Interviewer: The target is a VapC toxin family PIN domain ribonuclease from a Bryobacterales bacterium: MVAVDTNVLVRFLVDDDPDQSRAARALFASEAVWIPKTVILETNWVLCSLFGLTDVEVARALSRLLSVENVQIEDSTAVGDALALVERGMELADALHLLSRPRDARFVSFDKQLVRRARRAGADRVEELR

The starting antibody Fv, numbered sequentially along each chain, is: VH: QVQLQESGPGLVAPSQSLSITCTVSGFSLTSGGVNWVRQPPGKGLEWLGMIKSDGTANYNSALKSRLSISKDNSKSQVFLKMNSLHTDDTARYYCARWSSPDKIYWGQGTTLTVSS VL: DIVLTQSPASLSASVGETVTITCRASGNLNNELAWYQQKQGKSPQLLVYYANNLGDGVPSRFSGSGSGTQYSLKINSLQPDDFGSYYCQHHGKDLKTFGGGTKLEIK

Here is the predicted structure of the unmutated complex.
């Protein structure tokens, strides 16, 4: 089993460097791969903010990793649920923070747009702090 | 290997329109976006806009009313169009792309002169 | 829209000195700040991304720091090849903005 960093995951998902992409795909084909939750979050940021992919494109690409037999993602239920909220209009960082909370915890934020988007996406116990 | 190359008209009269083409190789325009940046002679860098993988574009707010960015995925080309040119639009124009978090590929740039 | 104020506008220093260039933002950048070096007649080159991560092949005598609205680029032990122009850039998801630049001249 190997843990991968953000750059390895980016190369697996994007074919901008043929040699590194080939190496990353060979690794995923030959090994049991473990992906940290923080690498998922950083990969989303890289692909959206630097590479110019859309939030939904990235969420779908990351969601496909959840169904790959030899891939394990840290806290995979929370990650999967967070990616679903992105398709309903949340930012992944916000969705992942929200879904990583203990059961029955309130989620509190100064960010009015976070609260509005979370409620619209169907999340409960999300509150603005004044 | 990733390459970007700009081509444009070189010289244009004021009030006319500009079209600059960025031709890319070594990557697919559906795998990520391309940025446009300009630099007037002796001055700093100015971000003009970007086109995302899905063909949507974001623009510098100050120039948005005059800018249009589009692409042709099958030709590996990105197009920058600018209307109502001023002499202040004289600059070197670059296209650029993030290839990894720590690596950006730039074209060599093409010079536009706007002169009456 | 985010505005970046870069200072100083120009700077002269001797080989071996340590210099610091600052970038102040009109709003929180959440560490989405890059630094670039541009030598005369060349395309810009990435030095730092996400406030404090070095670009590919960048020497460790360069470092970025800061958070929120204030960021810095530090160059330790200045080399003759370090002269040129330096730019900060907010590399936000939807919008990007450059600072006004700093011209570094070697005495």
């Amino acid at each position: 089993m190997v843990a991968v960093d953000t750059n390895v995951l980016v190369r697996f998902l994007v074919d901008d460097d043929p040699d590194q992409s080939r190496a990353a795909r060979a690794l995923f084909a030959s090994e049991a791969v473990w992906i940290p939750k923080t690498v998922i979050l950083e990969t989303n940021w890289v692909l959206c903010s630097l590479f110019g992919l859309t939030d939904v494109e990235v969420a779908r690409a990351l969601s496909r990793l959840l169904s790959v037999e030899n891939v394990q993602i840290e806290d995979s239920t929370a990650v999967g649920d967070a990616l679903a909220l992105v398709e309903r209009g949340m930012e992944l960082a916000d969705a992942l923070h929200l879904l990583s909370r203990p059961r029955d915890a309130r989620f509190v934020s100064f960010d009015k747009q976070l609260v509005r988007r979370a409620r619209r996406a169907g999340a409960d116990r999300v509150e603005e702090l004044r | 290997q990733v390459q970007l190359q700009e081509s444009g008209p070189g010289l244009v009269a004021p009030s006319q329109s500009l079209s600059i083409t960025c031709t890319v190789s070594g990557f697919s325009l559906t795998s990520g976006g391309v940025n446009w940046v300009r630099q007037p002679p002796g001055k700093g860098l100015e971000w003009l806009g970007m086109i995302k993988s899905d063909g949507t574009a974001n623009y510098n707010s100050a120039l948005k009313s005059r800018l249009s960015i589009s692409k042709d995925n099958s030709k590996s080309q990105v197009f920058l169009k600018m209307n109502s040119l001023h002499t202040d639009d004289t600059a070197r124009y670059y296209c650029a792309r993030w290839s990894s978090p720590d690596k950006i590929y730039w074209g060599q740039g093409t010079t536009l002169t706007v002169s009456s | 829209d985010i505005v970046l104020t870069q200072s100083p506008a120009s700077l002269s220093a001797s080989v071996g000195e340590t210099v610091t260039i600052t970038c102040r933002a009109s709003g929180n950048l959440n560490n989405e700040l890059a630094w670039y070096q541009q030598k005369q007649g060349k395309s810009p080159q990435l030095l730092v991304y996400y406030a404090n991560n070095l670009g590919d092949g960048v020497p460790s005598r360069f470092s970025g720091s800061g958070s929120g609205t204030q960021y810095s680029l530090k160059i330790n032990s200045l080399q003759p090849d370090d002269f040129g122009s330096y730019y900060c850039q907010h590399h936000g998801k939807d919008l990007k903005t450059f600072g006004g630049g700093t011209k570094l001249e070697i005495k």

Designer: All structures and binding effects here come from computed models of the complex, not from measurements.

Interviewer: In which direction do VH G26H, W98M and P101W push binding?

Designer: Sharply downward, by prediction. In the starting baseline, VH W98 rests against target L50 and F51, and VH P101 against target N7 and V46. The mutant has no reliable pose, so the responsible replacement is unclear.

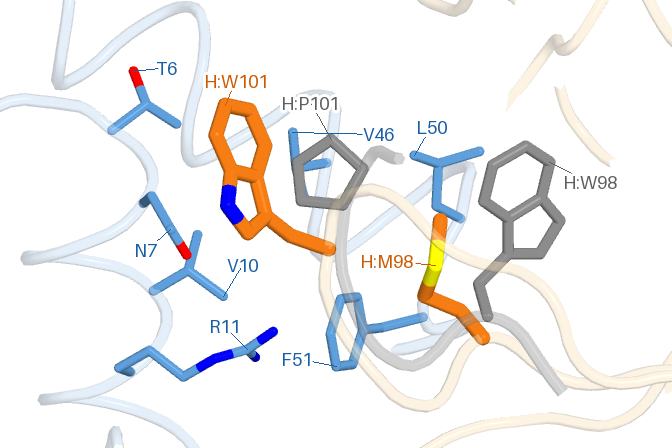
VH P101W and W98M near target N7, V46, L50 and F51, with old side chains gray, new ones orange and target residues blue. Throughout, dashed lines are the polar contacts of just the one model drawn; a bond that most other predictions lack is treated as absent in the text.

Interviewer: What's the likely effect of VH S31G and S53R with VL E32F?

Designer: A predicted loss in binding. VH R53 turns a hydrogen bond with target E57 into a salt bridge, but VH R97 loses its bridge to target D16. VL F32 lies against target W45 without the glutamate's hydrogen bond.

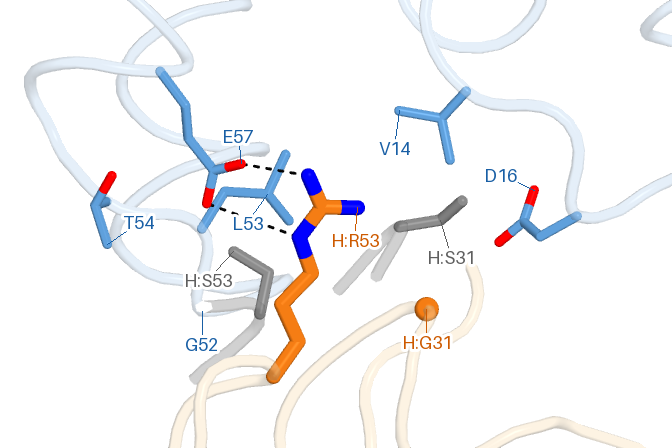
VH S53R and S31G near target D16, G52, L53 and E57.

Interviewer: How does the mutant with VH S31D, W98M and S99R plus VL Y50F fare against the baseline?

Designer: It is predicted to fare worse. VH S99's backbone hydrogen bond to target R11 disappears. The arginine pairs with target D17 but sits near the positive R11, so repulsion may offset that gain.

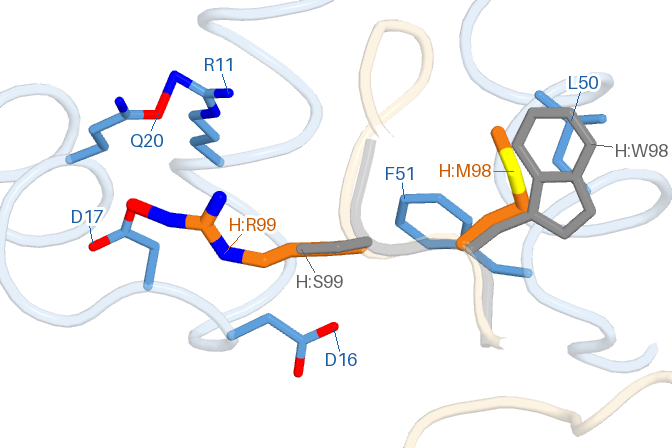
VH S99R and W98M near target R11, D17, L50 and F51.

Interviewer: Which way does binding move with VH K52F plus VL H91K and K96Y?

Designer: Far downward in the model, with no dependable pose. The replaced residues all make contacts: VH K52 with target G52, VL H91 with target W45 and L50, and VL K96 with target S49's backbone.

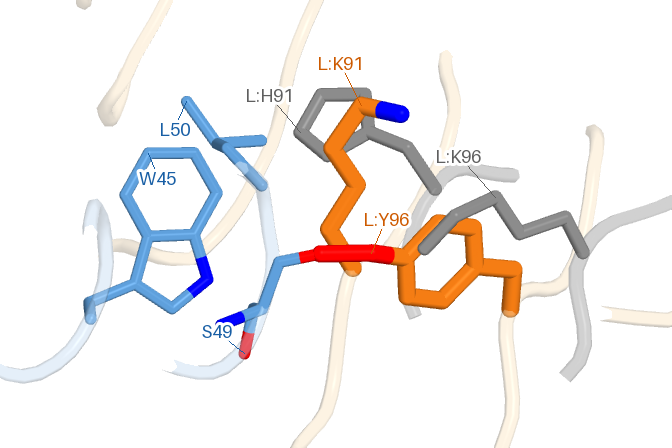
VL H91K and K96Y near target W45, S49 and L50.

Interviewer: What should we expect from VH F27W, S31L, G32D and S99D?

Designer: A large predicted loss, and no trustworthy pose. VH F27, S31 and G32 only graze the target around D16, F51 and L53. Added bulk, or acids near target D16, might be responsible.

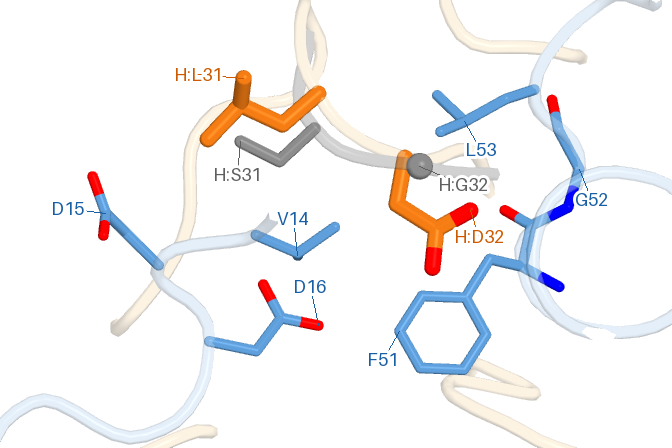
VH S31L and G32D, laid onto the baseline pose, near target D16, F51 and L53.

Interviewer: How does the mutant with VH L29S, G32S and P101I plus VL N53R fare?

Designer: Better, by prediction, and it becomes the baseline. VH I101 keeps proline's contacts with target N7 and V46 and adds T6. VL R53 forms a salt bridge with target E42, where asparagine has no stable contact. Both plausibly help, while the new serines touch only lightly.

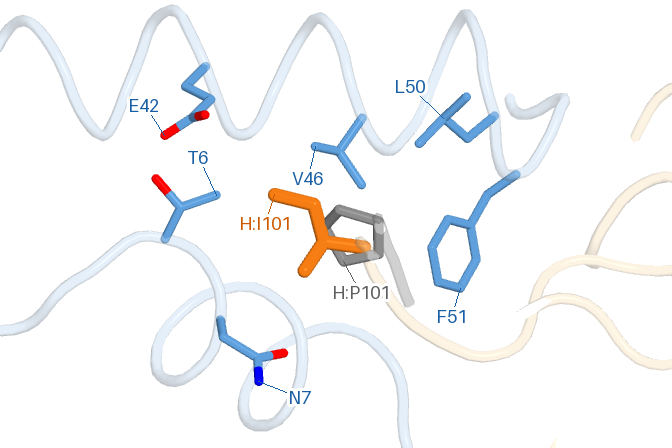
VH P101I near target T6, N7, E42 and V46.

Interviewer: Where do VH M50Y, S53M and S99K with VL K93Y push binding?

Designer: Steeply downward in the prediction, without a reliable pose. Tyrosine cannot reproduce VL K93's salt bridges to target D55 and E91, nor methionine VH S53's hydrogen bond to target E57, which may explain it.

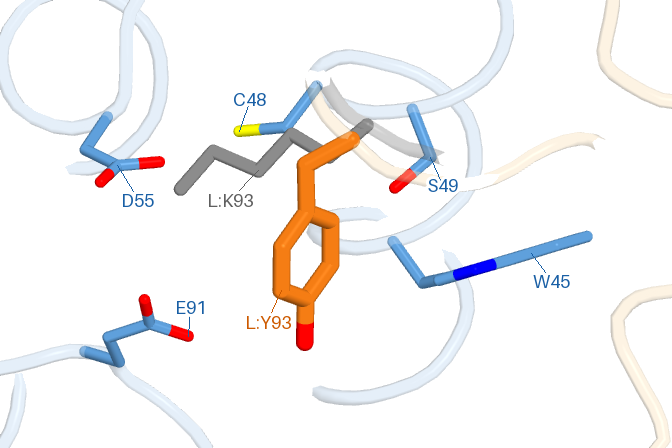
VL K93Y, laid onto the baseline pose, near target S49, D55 and E91.

Interviewer: What's the likely effect of VH S29G, S32D and S99T?

Designer: Likely a loss, as modelled. VH positions 29 and 32 give up faint contacts with target D16, while T99 behaves much like the serine. These small changes don't clearly explain the result.

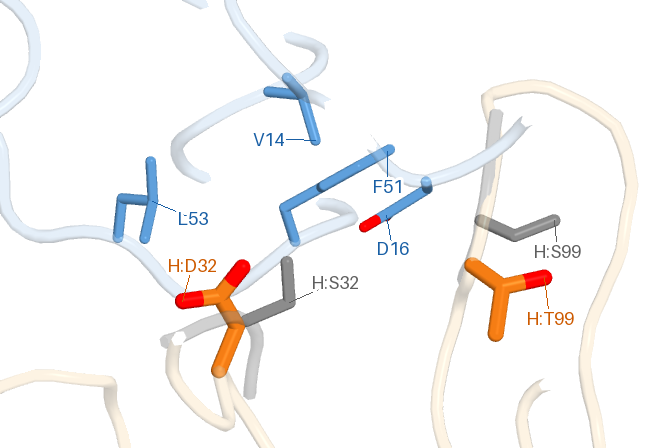
VH S32D and S99T near target D16, F51 and L53.

Interviewer: How do VH F27R, G33I and M50N with VL K93E compare with the baseline?

Designer: They are predicted to fare far worse, with no settled pose. VL E93 would face the acidic target D55 and E91, suggesting repulsion. Isoleucine might also disturb VH G33's backbone hydrogen bond to target F51.

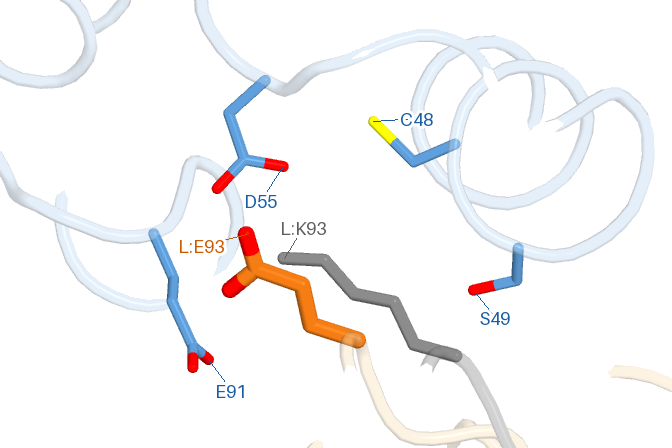
VL K93E near target C48, S49, D55 and E91.

Interviewer: In which direction do VH S31Y and W98V with VL R53A push binding?

Designer: Strongly downward, as modelled. VL A53 loses the salt bridge to target E42. VH V98 still meets target L50 and F51, though valine offers less nonpolar surface than tryptophan, and VH S53 stops resting against target L53.

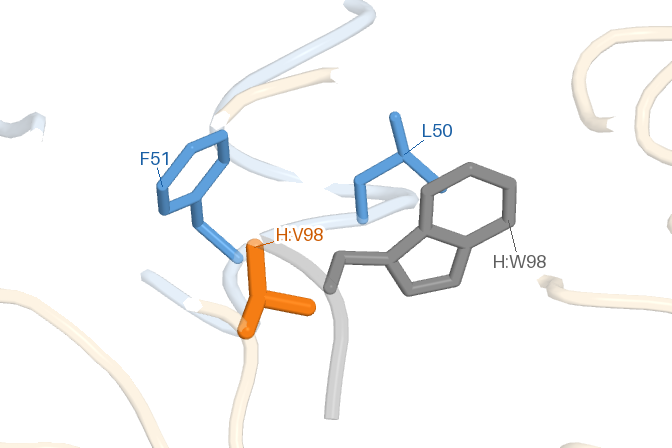
VH W98V near target L50 and F51.

Interviewer: What's the likely result of VH S32G with VL E32F and G55A?

Designer: Binding is predicted to weaken. VL F32 stays against target W45 but drops the hydrogen bond, and VL Y50 loses its packing there. VH G32 sheds light contacts with target D16 and L53. New packing by VH I101 against target E42 and W45 apparently doesn't compensate.

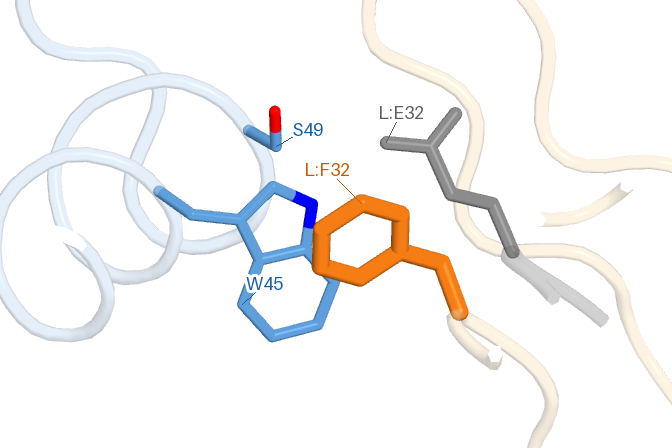
VL E32F near target W45 and S49.

Interviewer: How does the mutant with VH K52R plus VL E32F and H91V fare?

Designer: Better in the model, making it the new baseline. VH R52 trades packing against target G52 for a hydrogen bond to target L53's backbone. VL F32 and V91 give target W45 nonpolar neighbours. Hydrogen bonds also appear from VH S32 to target F51 and from VH I101's backbone to target N7. Since VL E32F also occurs in two losing mutants, its value may depend on context.

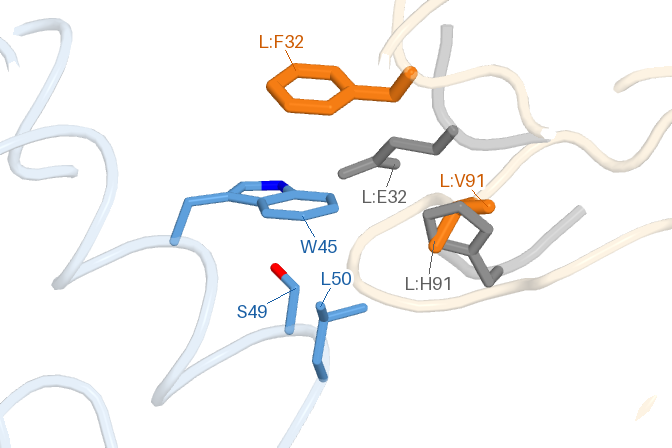
VL H91V and E32F near target W45, S49 and L50.

Interviewer: Which way do VH F27L, S28K and W98N move binding?

Designer: Downward, by prediction. VH F27 and S28 both lie against target D16, whereas leucine only brushes it and lysine makes no lasting contact. VH N98 still reaches target L50, but a polar amide probably suits that leucine poorly.

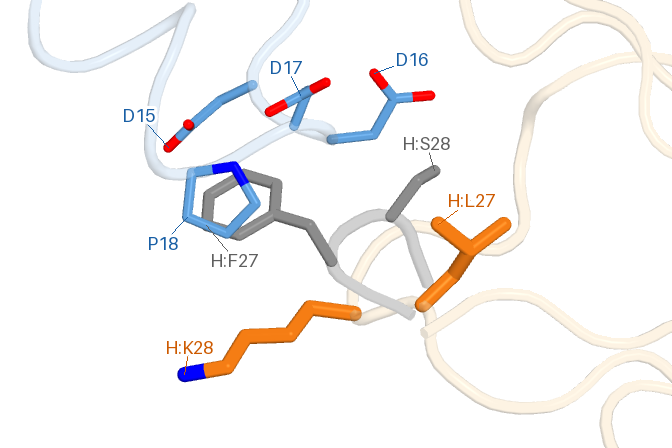
VH S28K and F27L near target D15, D16 and D17.

Interviewer: What's the likely effect of VH G33N and R52F with VL F32N?

Designer: A loss is expected. VH positions 33 and 52 exchange their hydrogen bonds to the backbone of target F51 and L53 for packing alone, suggesting that this stretch prefers hydrogen-bond partners. VL N32 remains against target W45.

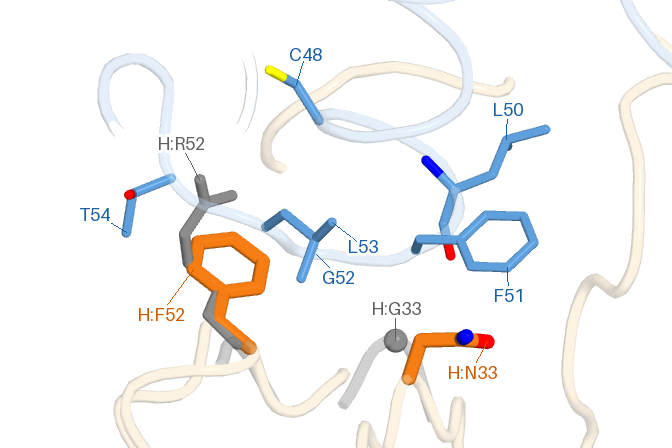
VH G33N and R52F near target L50, F51, G52 and L53.

Interviewer: How does VH S31I with VL Y50Q and G92D fare?

Designer: It is predicted to fare better and becomes the baseline. The contacts don't explain why. VL Q50 newly grazes target E42 and W45, the other two replacements make no stable contact, and VH I101 loses its hydrogen bond to target N7.

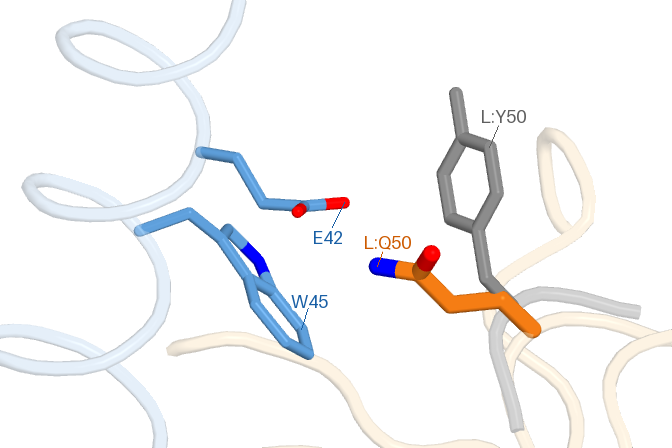
VL Y50Q near target E42 and W45.

Interviewer: Where do VH S28T, G33T and D102R with VL R53P push binding?

Designer: Far downward, the models say. VL P53 abandons the salt bridge to target E42, and VH R102 loses aspartate's hydrogen bond to target N7. VH T33 still bonds to target F51, but VH S32 and S53 each lose a hydrogen bond to the target backbone, possibly through crowding.

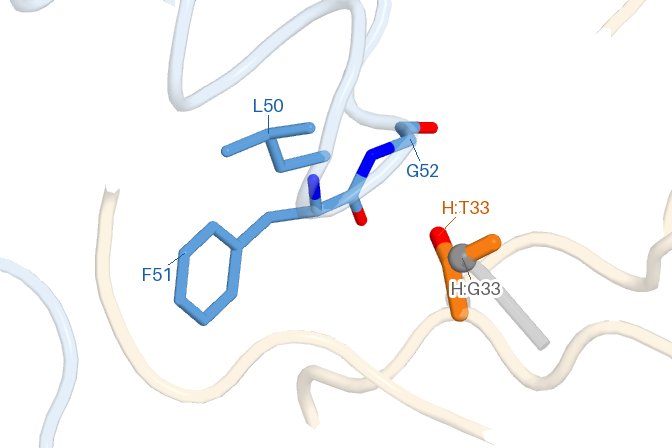
VH G33T near target L50, F51 and G52.

Interviewer: Which design comes out best overall?

Designer: The one carrying VH L29S, S31I, G32S, K52R and P101I with VL E32F, Y50Q, N53R, H91V and G92D. It is predicted to bind far better than the start, with a confidently modelled interface: VH: QVQLQESGPGLVAPSQSLSITCTVSGFSSTISGVNWVRQPPGKGLEWLGMIRSDGTANYNSALKSRLSISKDNSKSQVFLKMNSLHTDDTARYYCARWSSIDKIYWGQGTTLTVSS VL: DIVLTQSPASLSASVGETVTITCRASGNLNNFLAWYQQKQGKSPQLLVYQANRLGDGVPSRFSGSGSGTQYSLKINSLQPDDFGSYYCQHVDKDLKTFGGGTKLEIK

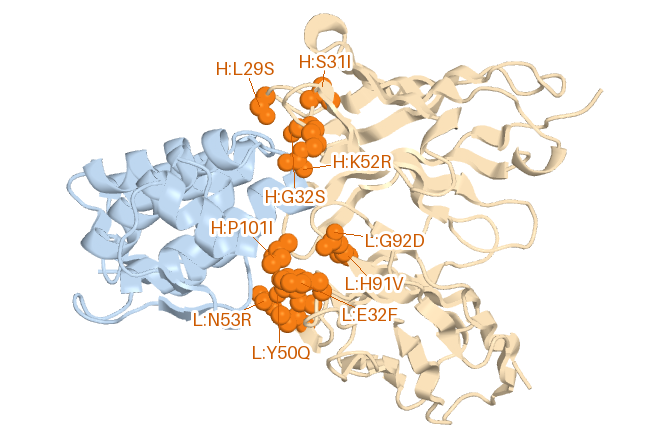
The final complex, with the target pale blue, the binder pale orange and side chains that differ from the start as orange spheres.

Interviewer: What does this target want from a binder?

Designer: No replacement appears alone, so each preference is an inference. The predictions favor positive side chains facing the target's acids: VL R53 at target E42, VL K93 at target D55 and E91, and VH R97 at target D16.

They favor nonpolar cover from VH W98 on target L50, VH I101 on target V46, and VL F32 together with V91 on target W45. They also favor hydrogen bonds along the target backbone from F51 to L53, supplied by the small VH S32, G33 and S53 and the long VH R52. At the edges, VH F27 and S28 meet target D16 and D15, and VH D102 bonds to target N7.

The predictions argue against removing those positive charges, enlarging VH G33, shrinking VH W98, or placing aspartate at VH 32 or a charge at VH 99. Every mutant containing such a replacement falls behind its baseline.